The target is Gel scht, from the Telluria group.

Target sequence: MSALLVGGAALAAGPDDPSVQIKAPQASYKLHAQEFRDFAYVYVLANAQAIRFTQTGRRYWASLGSADKVELYPVAANVFVTQAGARVEFSDQGEQVAIDNFERLPSSAALGASKVRMVAAR

Starting minibinder sequence: GPKTVEEMVALIKERPLEAAEVILVTVERNRKGFTEDEIEFLYVYVEKLRKGKKVYERAIQGAAKTIMRVLNA

Backbone model:
Amino acid sequence: MSALLVGGAALAAGPDDPSVQIKAPQASYKLHAQEFRDFAYVYVLANAQAIRFTQTGRRYWASLGSADKVELYPVAANVFVTQAGARVEFSDQGEQVAIDNFERLPSSAALGASKVRMVAAR
Amino acid sequence: GPKTVEEMVALIKERPLEAAEVILVTVERNRKGFTEDEIEFLYVYVEKLRKGKKVYERAIQGAAKTIMRVLNA
Repeated sequence: MSALLVGGAALAAGPDDPSVQIKAPQASYKLHAQEFRDFAYVYVLANAQAIRFTQTGRRYWASLGSADKVELYPVAANVFVTQAGARVEFSDQGEQVAIDNFERLPSSAALGASKVRMVAAR
Repeated sequence: GPKTVEEMVALIKERPLEAAEVILVTVERNRKGFTEDEIEFLYVYVEKLRKGKKVYERAIQGAAKTIMRVLNA
């Protein structure tokens, strides 16, 4: 190990210290072939907006309304995250889904708030 | 038929088979008023109502709002 790179940190060039401990969520769970089946539906929010979840091969996607789909990275059998930091958690055998940081999904900009939690059902 | 979201919510809760028929007829007669995602949700939802499955309040509200948006258009 290099003495210059103790802990892997490089000299910070900007306002934030670059840290290998701070990174975007990544896929950390491998779903079995049929585990997404219960989630691959259209769910409705109480305000009648729809969100669709799909699987193509080993990749998972969410699309809110007419927005372009965004990739979901599994972190547990029923929990997924997006690169922007939205967190999608299914419950009750996929009958319900809770979405934390909902404002980070494409097409959610009209909400105007941060740390929005939305619940949808099918 | 129902005239408000609240009436449609009550129909779903109190007479789910009748609500399922209202949903199906509304979709059939007004298909262009719905997105394909809305249609898919509503068809799955009708099957849940017909089978007497547990339904969540959020789905009741969402289904009712979706139907009444088109009926009142």

Nothing here comes from an experiment: the structures and the effects on binding are all computed predictions.

The first mutant is E40G. Binder Glu40, in helix 3, rests against target Val42 and forms a salt bridge with target Arg52. The mutation is predicted to be severely damaging. The mutant cannot be placed on the target with any confidence, probably because glycine gives up both contacts while making the helix more flexible. The starting design remains the incumbent.

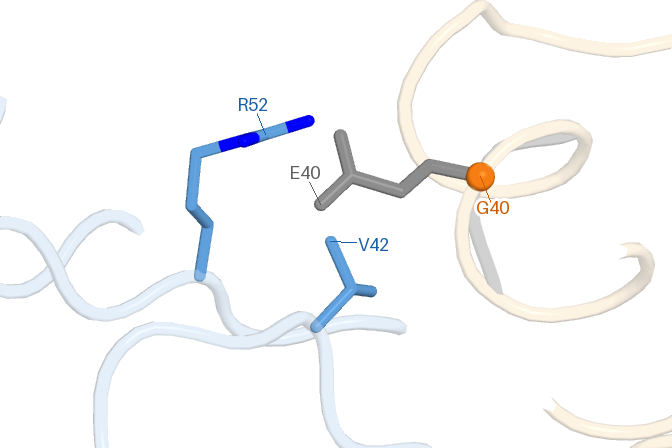
E40G overlaid on the earlier design's pose, with the old side chain in gray, the new residue in orange, and target Val42 and Arg52 in blue. Here and below, any dashes link polar atoms that lie close in one sampled model; some don't hold up in repeat predictions, and the text doesn't count them.

Y45Q replaces a helix 3 tyrosine that has no consistent contact with the target. The modelled interface improves, and this mutant becomes the incumbent. Gln45 only grazes target Arg122. Elsewhere, binder Tyr56 gains a hydrogen bond to target Gln96 and binder Arg58 meets target Leu45, while binder Lys48 and Ala59 lose their packing against target Arg122 and Ala121, respectively. Removing the bulky ring may let the binder settle a little differently.

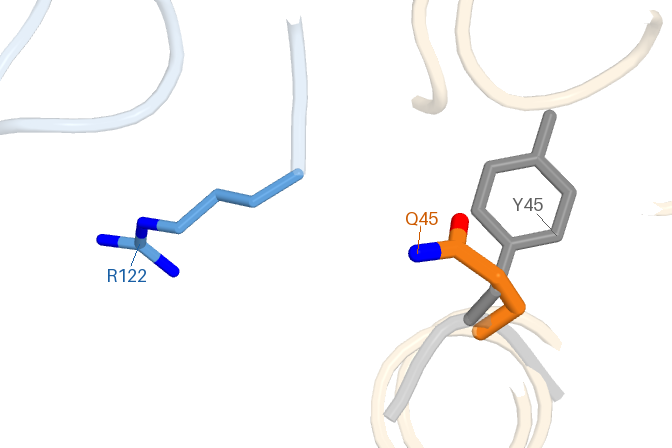
Y45Q beside target Arg122.

E21D shortens an acidic side chain in helix 2, also without a lasting target contact. It is predicted to be advantageous and is carried forward. Asp21 does not engage the target either, and binder Tyr56 loses its recently gained hydrogen bond to target Gln96, so the contacts do not explain the result.

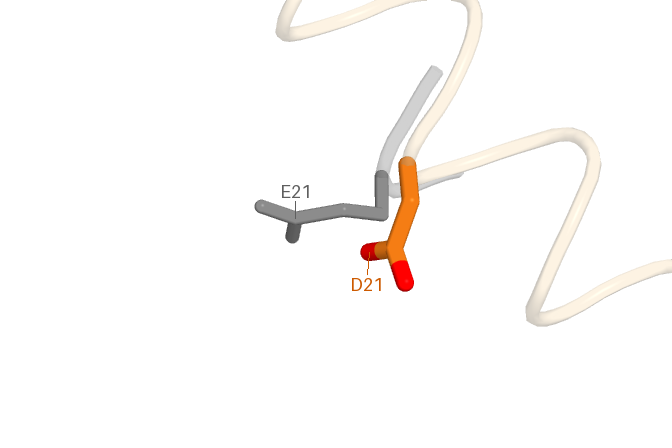
E21D, with no target residue near enough to draw.

R58S sits near the start of helix 4, where the incumbent's arginine lies against target Val119 and Ala120 and hydrogen-bonds to the Val119 backbone. The modelled interface deteriorates sharply, and the mutant is dropped. Ser58 still touches Ala120 and bonds to the backbone of target Ala121, but leaves Val119 behind. Binder Ala59 and Lys65 regain contacts with target Ala121 and Ala46, whereas binder Phe41 and Val44 come away from target Arg122 and Tyr41. A small polar side chain probably covers this nonpolar stretch of strand poorly.

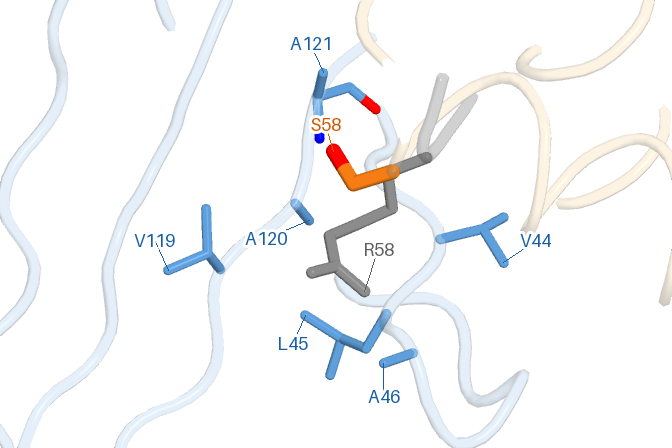
R58S with target Val44, Leu45, Ala46, Val119, Ala120 and Ala121.

R58P replaces the same arginine, with its packing on target Val119 and Ala120 and its backbone hydrogen bond. This mutation is predicted to be advantageous, giving a new incumbent. Pro58 lies across target Val119, Ala120 and Ala121. Binder Ala59 returns to Ala121, binder Gln61 meets target Ala46, and binder Lys65 bonds to the Ala46 backbone, although binder Val44 loses target Tyr41. Serine shares several of these shifts, so the likelier explanation is proline's own nonpolar ring, which fits the strand and may also stiffen the first turn of the helix.

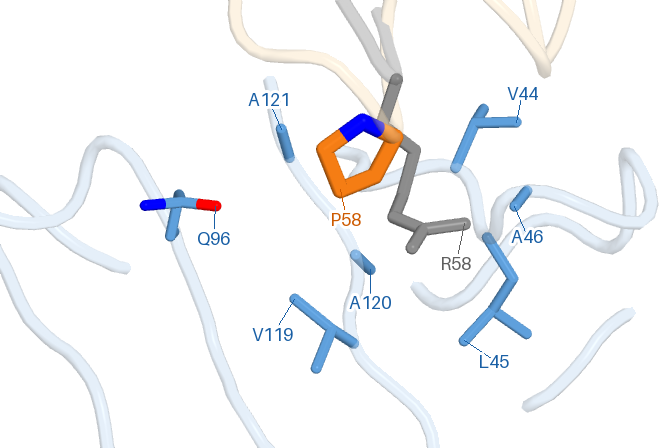
R58P among target Val44 to Ala46, Gln96, and Val119 to Ala121.

Further along helix 4, T66I changes a threonine that just brushes target Ala48. The modelled interface improves, and the mutation joins the incumbent. Ile66 now packs against target Val44. Isoleucine keeps threonine's branched shape but is larger and has no hydroxyl, which plausibly makes it a better partner for a valine on the face of a strand.

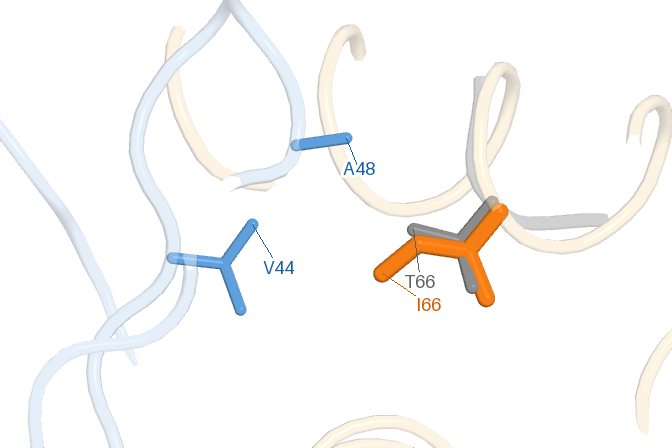
T66I with target Val44 and Ala48.

Y56V is in the loop before helix 4, where the tyrosine hydrogen-bonds to target Asp92 and lies along target Glu95 and Gln96. The change is predicted to be damaging, so Tyr56 stays. Val56 reaches only Gln96, and binder Pro58 and Ala59 both lose target Ala121. Valine has neither the reach nor the hydroxyl of tyrosine, and the neighbouring losses suggest that the ring also helps seat helix 4.

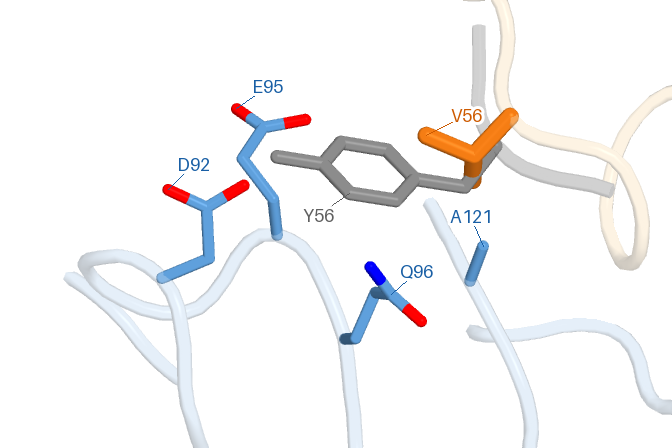
Y56V with target Asp92, Glu95, Gln96 and Ala121.

E40W returns to binder Glu40, which in the incumbent forms a salt bridge with target Arg52. Tryptophan is predicted to be tolerated, with no clear gain, and is not adopted. Trp40 gives up the bridge and leans on target Tyr41 and Val42. The aromatic packing may make up for the lost charge pair, something glycine could not offer, though glycine was tested in an earlier background.

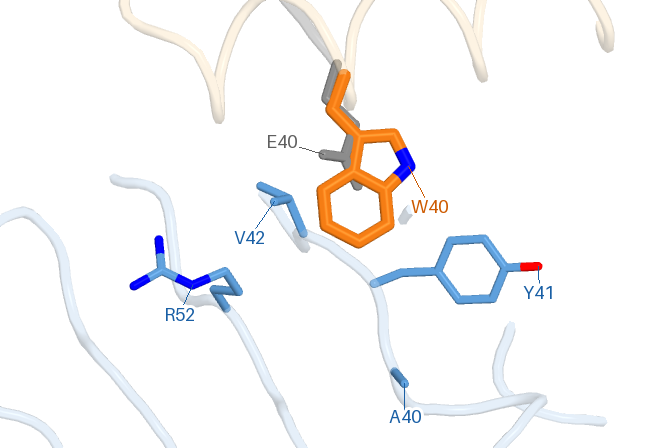
E40W with target Ala40, Tyr41, Val42 and Arg52.

D37G removes a helix 3 aspartate that touches target Val42 and also pairs with target Arg52. The modelled interface holds about level, and the incumbent stands. Gly37 makes only glancing contact with those two residues. This salt bridge appears dispensable, perhaps because binder Glu40 is still there to pair with the arginine.

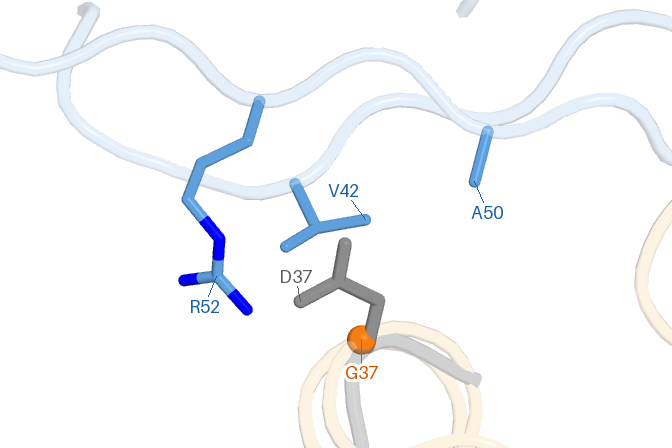
D37G with target Val42, Ala50 and Arg52.

K48M alters a helix 3 lysine that forms a salt bridge with target Glu95 and a hydrogen bond to the backbone of target Arg122, while sitting close to that arginine's positive charge. It is predicted to be highly damaging and is discarded. No reliable bound arrangement emerges for the mutant. Methionine has a similar length but no ammonium group, so the two polar interactions seem to matter far more than any relief from charge repulsion.

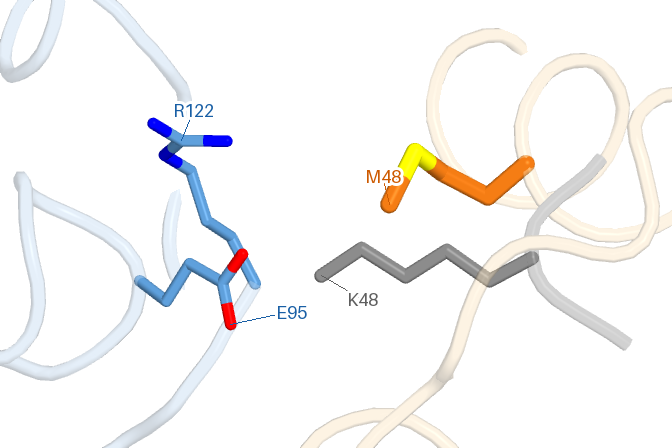
K48M with target Glu95 and Arg122.

T35S changes a binder loop threonine that has no regular partner on the target. The mutation is predicted to be tolerated, and the incumbent is unchanged. Ser35 likewise makes no lasting contact. Keeping the hydroxyl and losing a methyl group away from the interface probably disturbs very little.

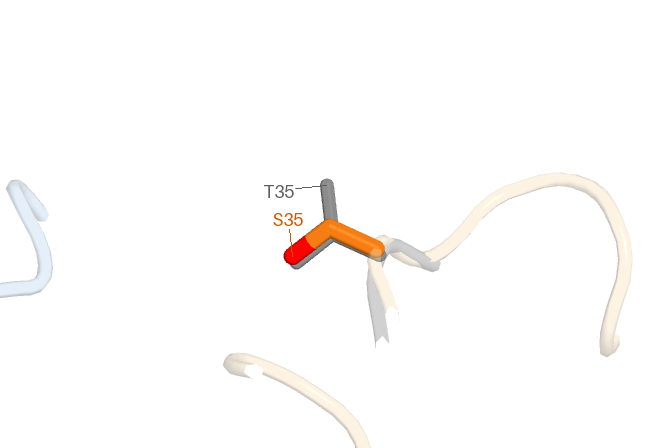
T35S, with no target residue close enough to show.

K48E reverses the charge of binder Lys48, the partner of target Glu95 and the Arg122 backbone. The modelled interface deteriorates drastically, and lysine is retained. As with methionine, the mutant has no dependable placement on the target. Glutamate could in principle attract Arg122, but it would also face the negative Glu95 and cannot donate the backbone hydrogen bond. Both substitutions point to a need for a positively charged donor here.

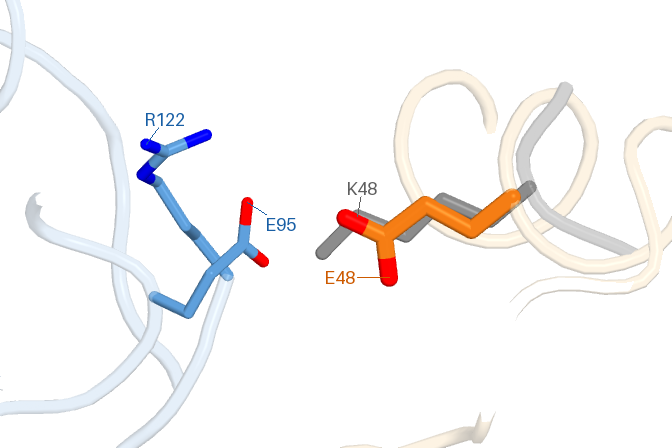
K48E overlaid on the earlier design's pose, with target Glu95 and Arg122.

Q45I revisits binder position 45, where glutamine grazes target Arg122. The modelled interface is essentially unchanged, so Gln45 stays. Ile45 makes the same marginal contact. Since a polar and a nonpolar side chain do about equally well, the earlier gain may owe more to removing tyrosine than to anything specific about glutamine.

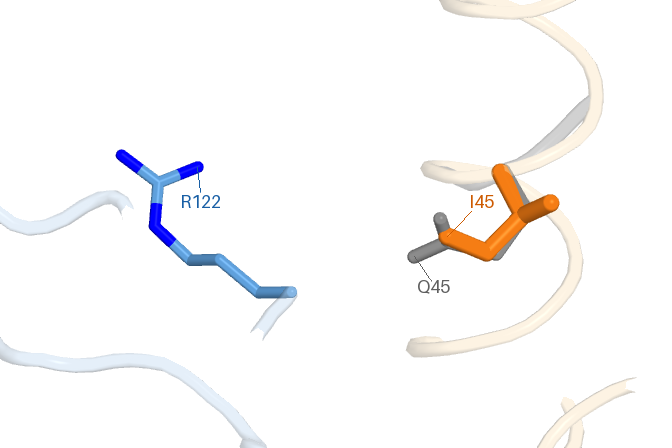
Q45I beside target Arg122.

A59T enlarges a helix 4 alanine whose methyl group sits against target Ala121. This is predicted to be strongly damaging and is not kept. Thr59 only skims target Ala121 and Arg122. Binder Tyr56 picks up contact with Ala121, but binder Pro58 loses it, and binder Lys65 comes off target Asn47. The branched side chain probably does not fit where the two proteins approach so closely.

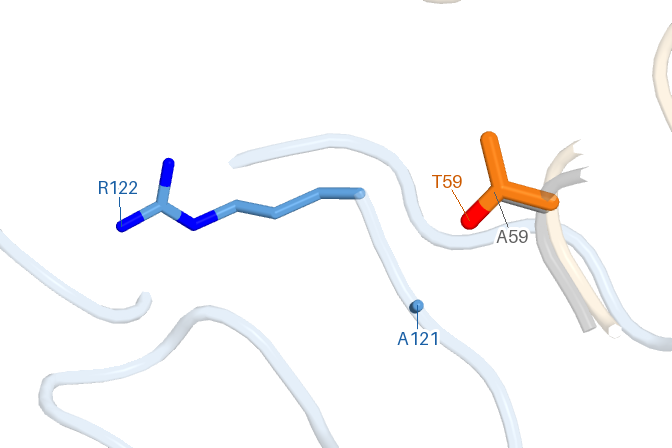
A59T with target Ala121 and Arg122.

D37E lengthens the binder aspartate that contacts target Val42 and pairs with target Arg52. It is predicted to be tolerated, without displacing the incumbent. Glu37 keeps both interactions and adds packing against Arg52. Together with the glycine mutant, this suggests that little depends on the side chain at this position.

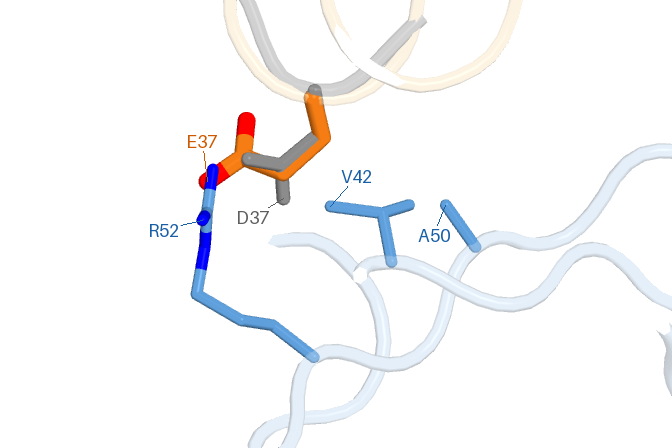
D37E with target Val42, Ala50 and Arg52.

A59L puts leucine in place of the binder alanine that rests on target Ala121. The modelled interface deteriorates badly, and alanine remains. Leu59 does pack against target Ala121 and Arg122, but binder Pro58 loses target Ala120 and Ala121, and binder Lys65 loses target Asn47. Leucine is nonpolar and suits a helix, so the problem it shares with threonine is probably bulk, which may lever helix 4 away from its other contacts.

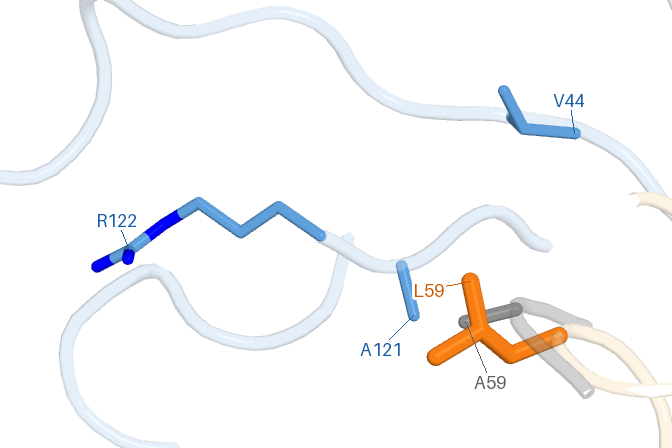
A59L with target Val44, Ala121 and Arg122.

The best design of the series is E21D+Y45Q+R58P+T66I. It is predicted to be far better than the start, and its interface is modelled with confidence.

Final sequence: GPKTVEEMVALIKERPLEAADVILVTVERNRKGFTEDEIEFLYVQVEKLRKGKKVYEPAIQGAAKIIMRVLNA

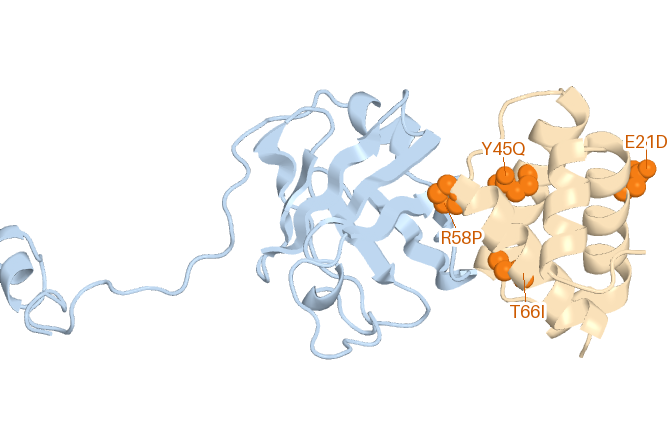
The whole final complex, with the target in pale blue, the binder in pale orange, and the side chains that differ from the start as orange spheres.

For this target, the predictions favor close nonpolar packing along binder helix 4, supported by a few specific polar contacts. On that helix they favor proline at 58 across target Val119 to Ala121, a small alanine at 59 against Ala121, and a hydrophobic isoleucine at 66 on target Val44. The main polar anchors appear to be binder Lys48, which engages target Glu95 and the Arg122 backbone, and binder Tyr56, which reaches target Asp92 while covering Glu95 and Gln96. Binder position 40 accepts either a glutamate paired with target Arg52 or a tryptophan on target Tyr41 and Val42. Binder Phe41, Gln61 and Lys65 also line the modelled interface, but their preferences are untested.

Binder positions 35 and 37 accept the substitutions tried, position 45 does about equally well with glutamine or isoleucine, and aspartate is favored at 21 for no visible reason. The predictions argue against glycine at 40, tyrosine at 45, neutralizing or reversing the charge at 48, trimming 56 to valine, serine at 58, and added bulk at 59.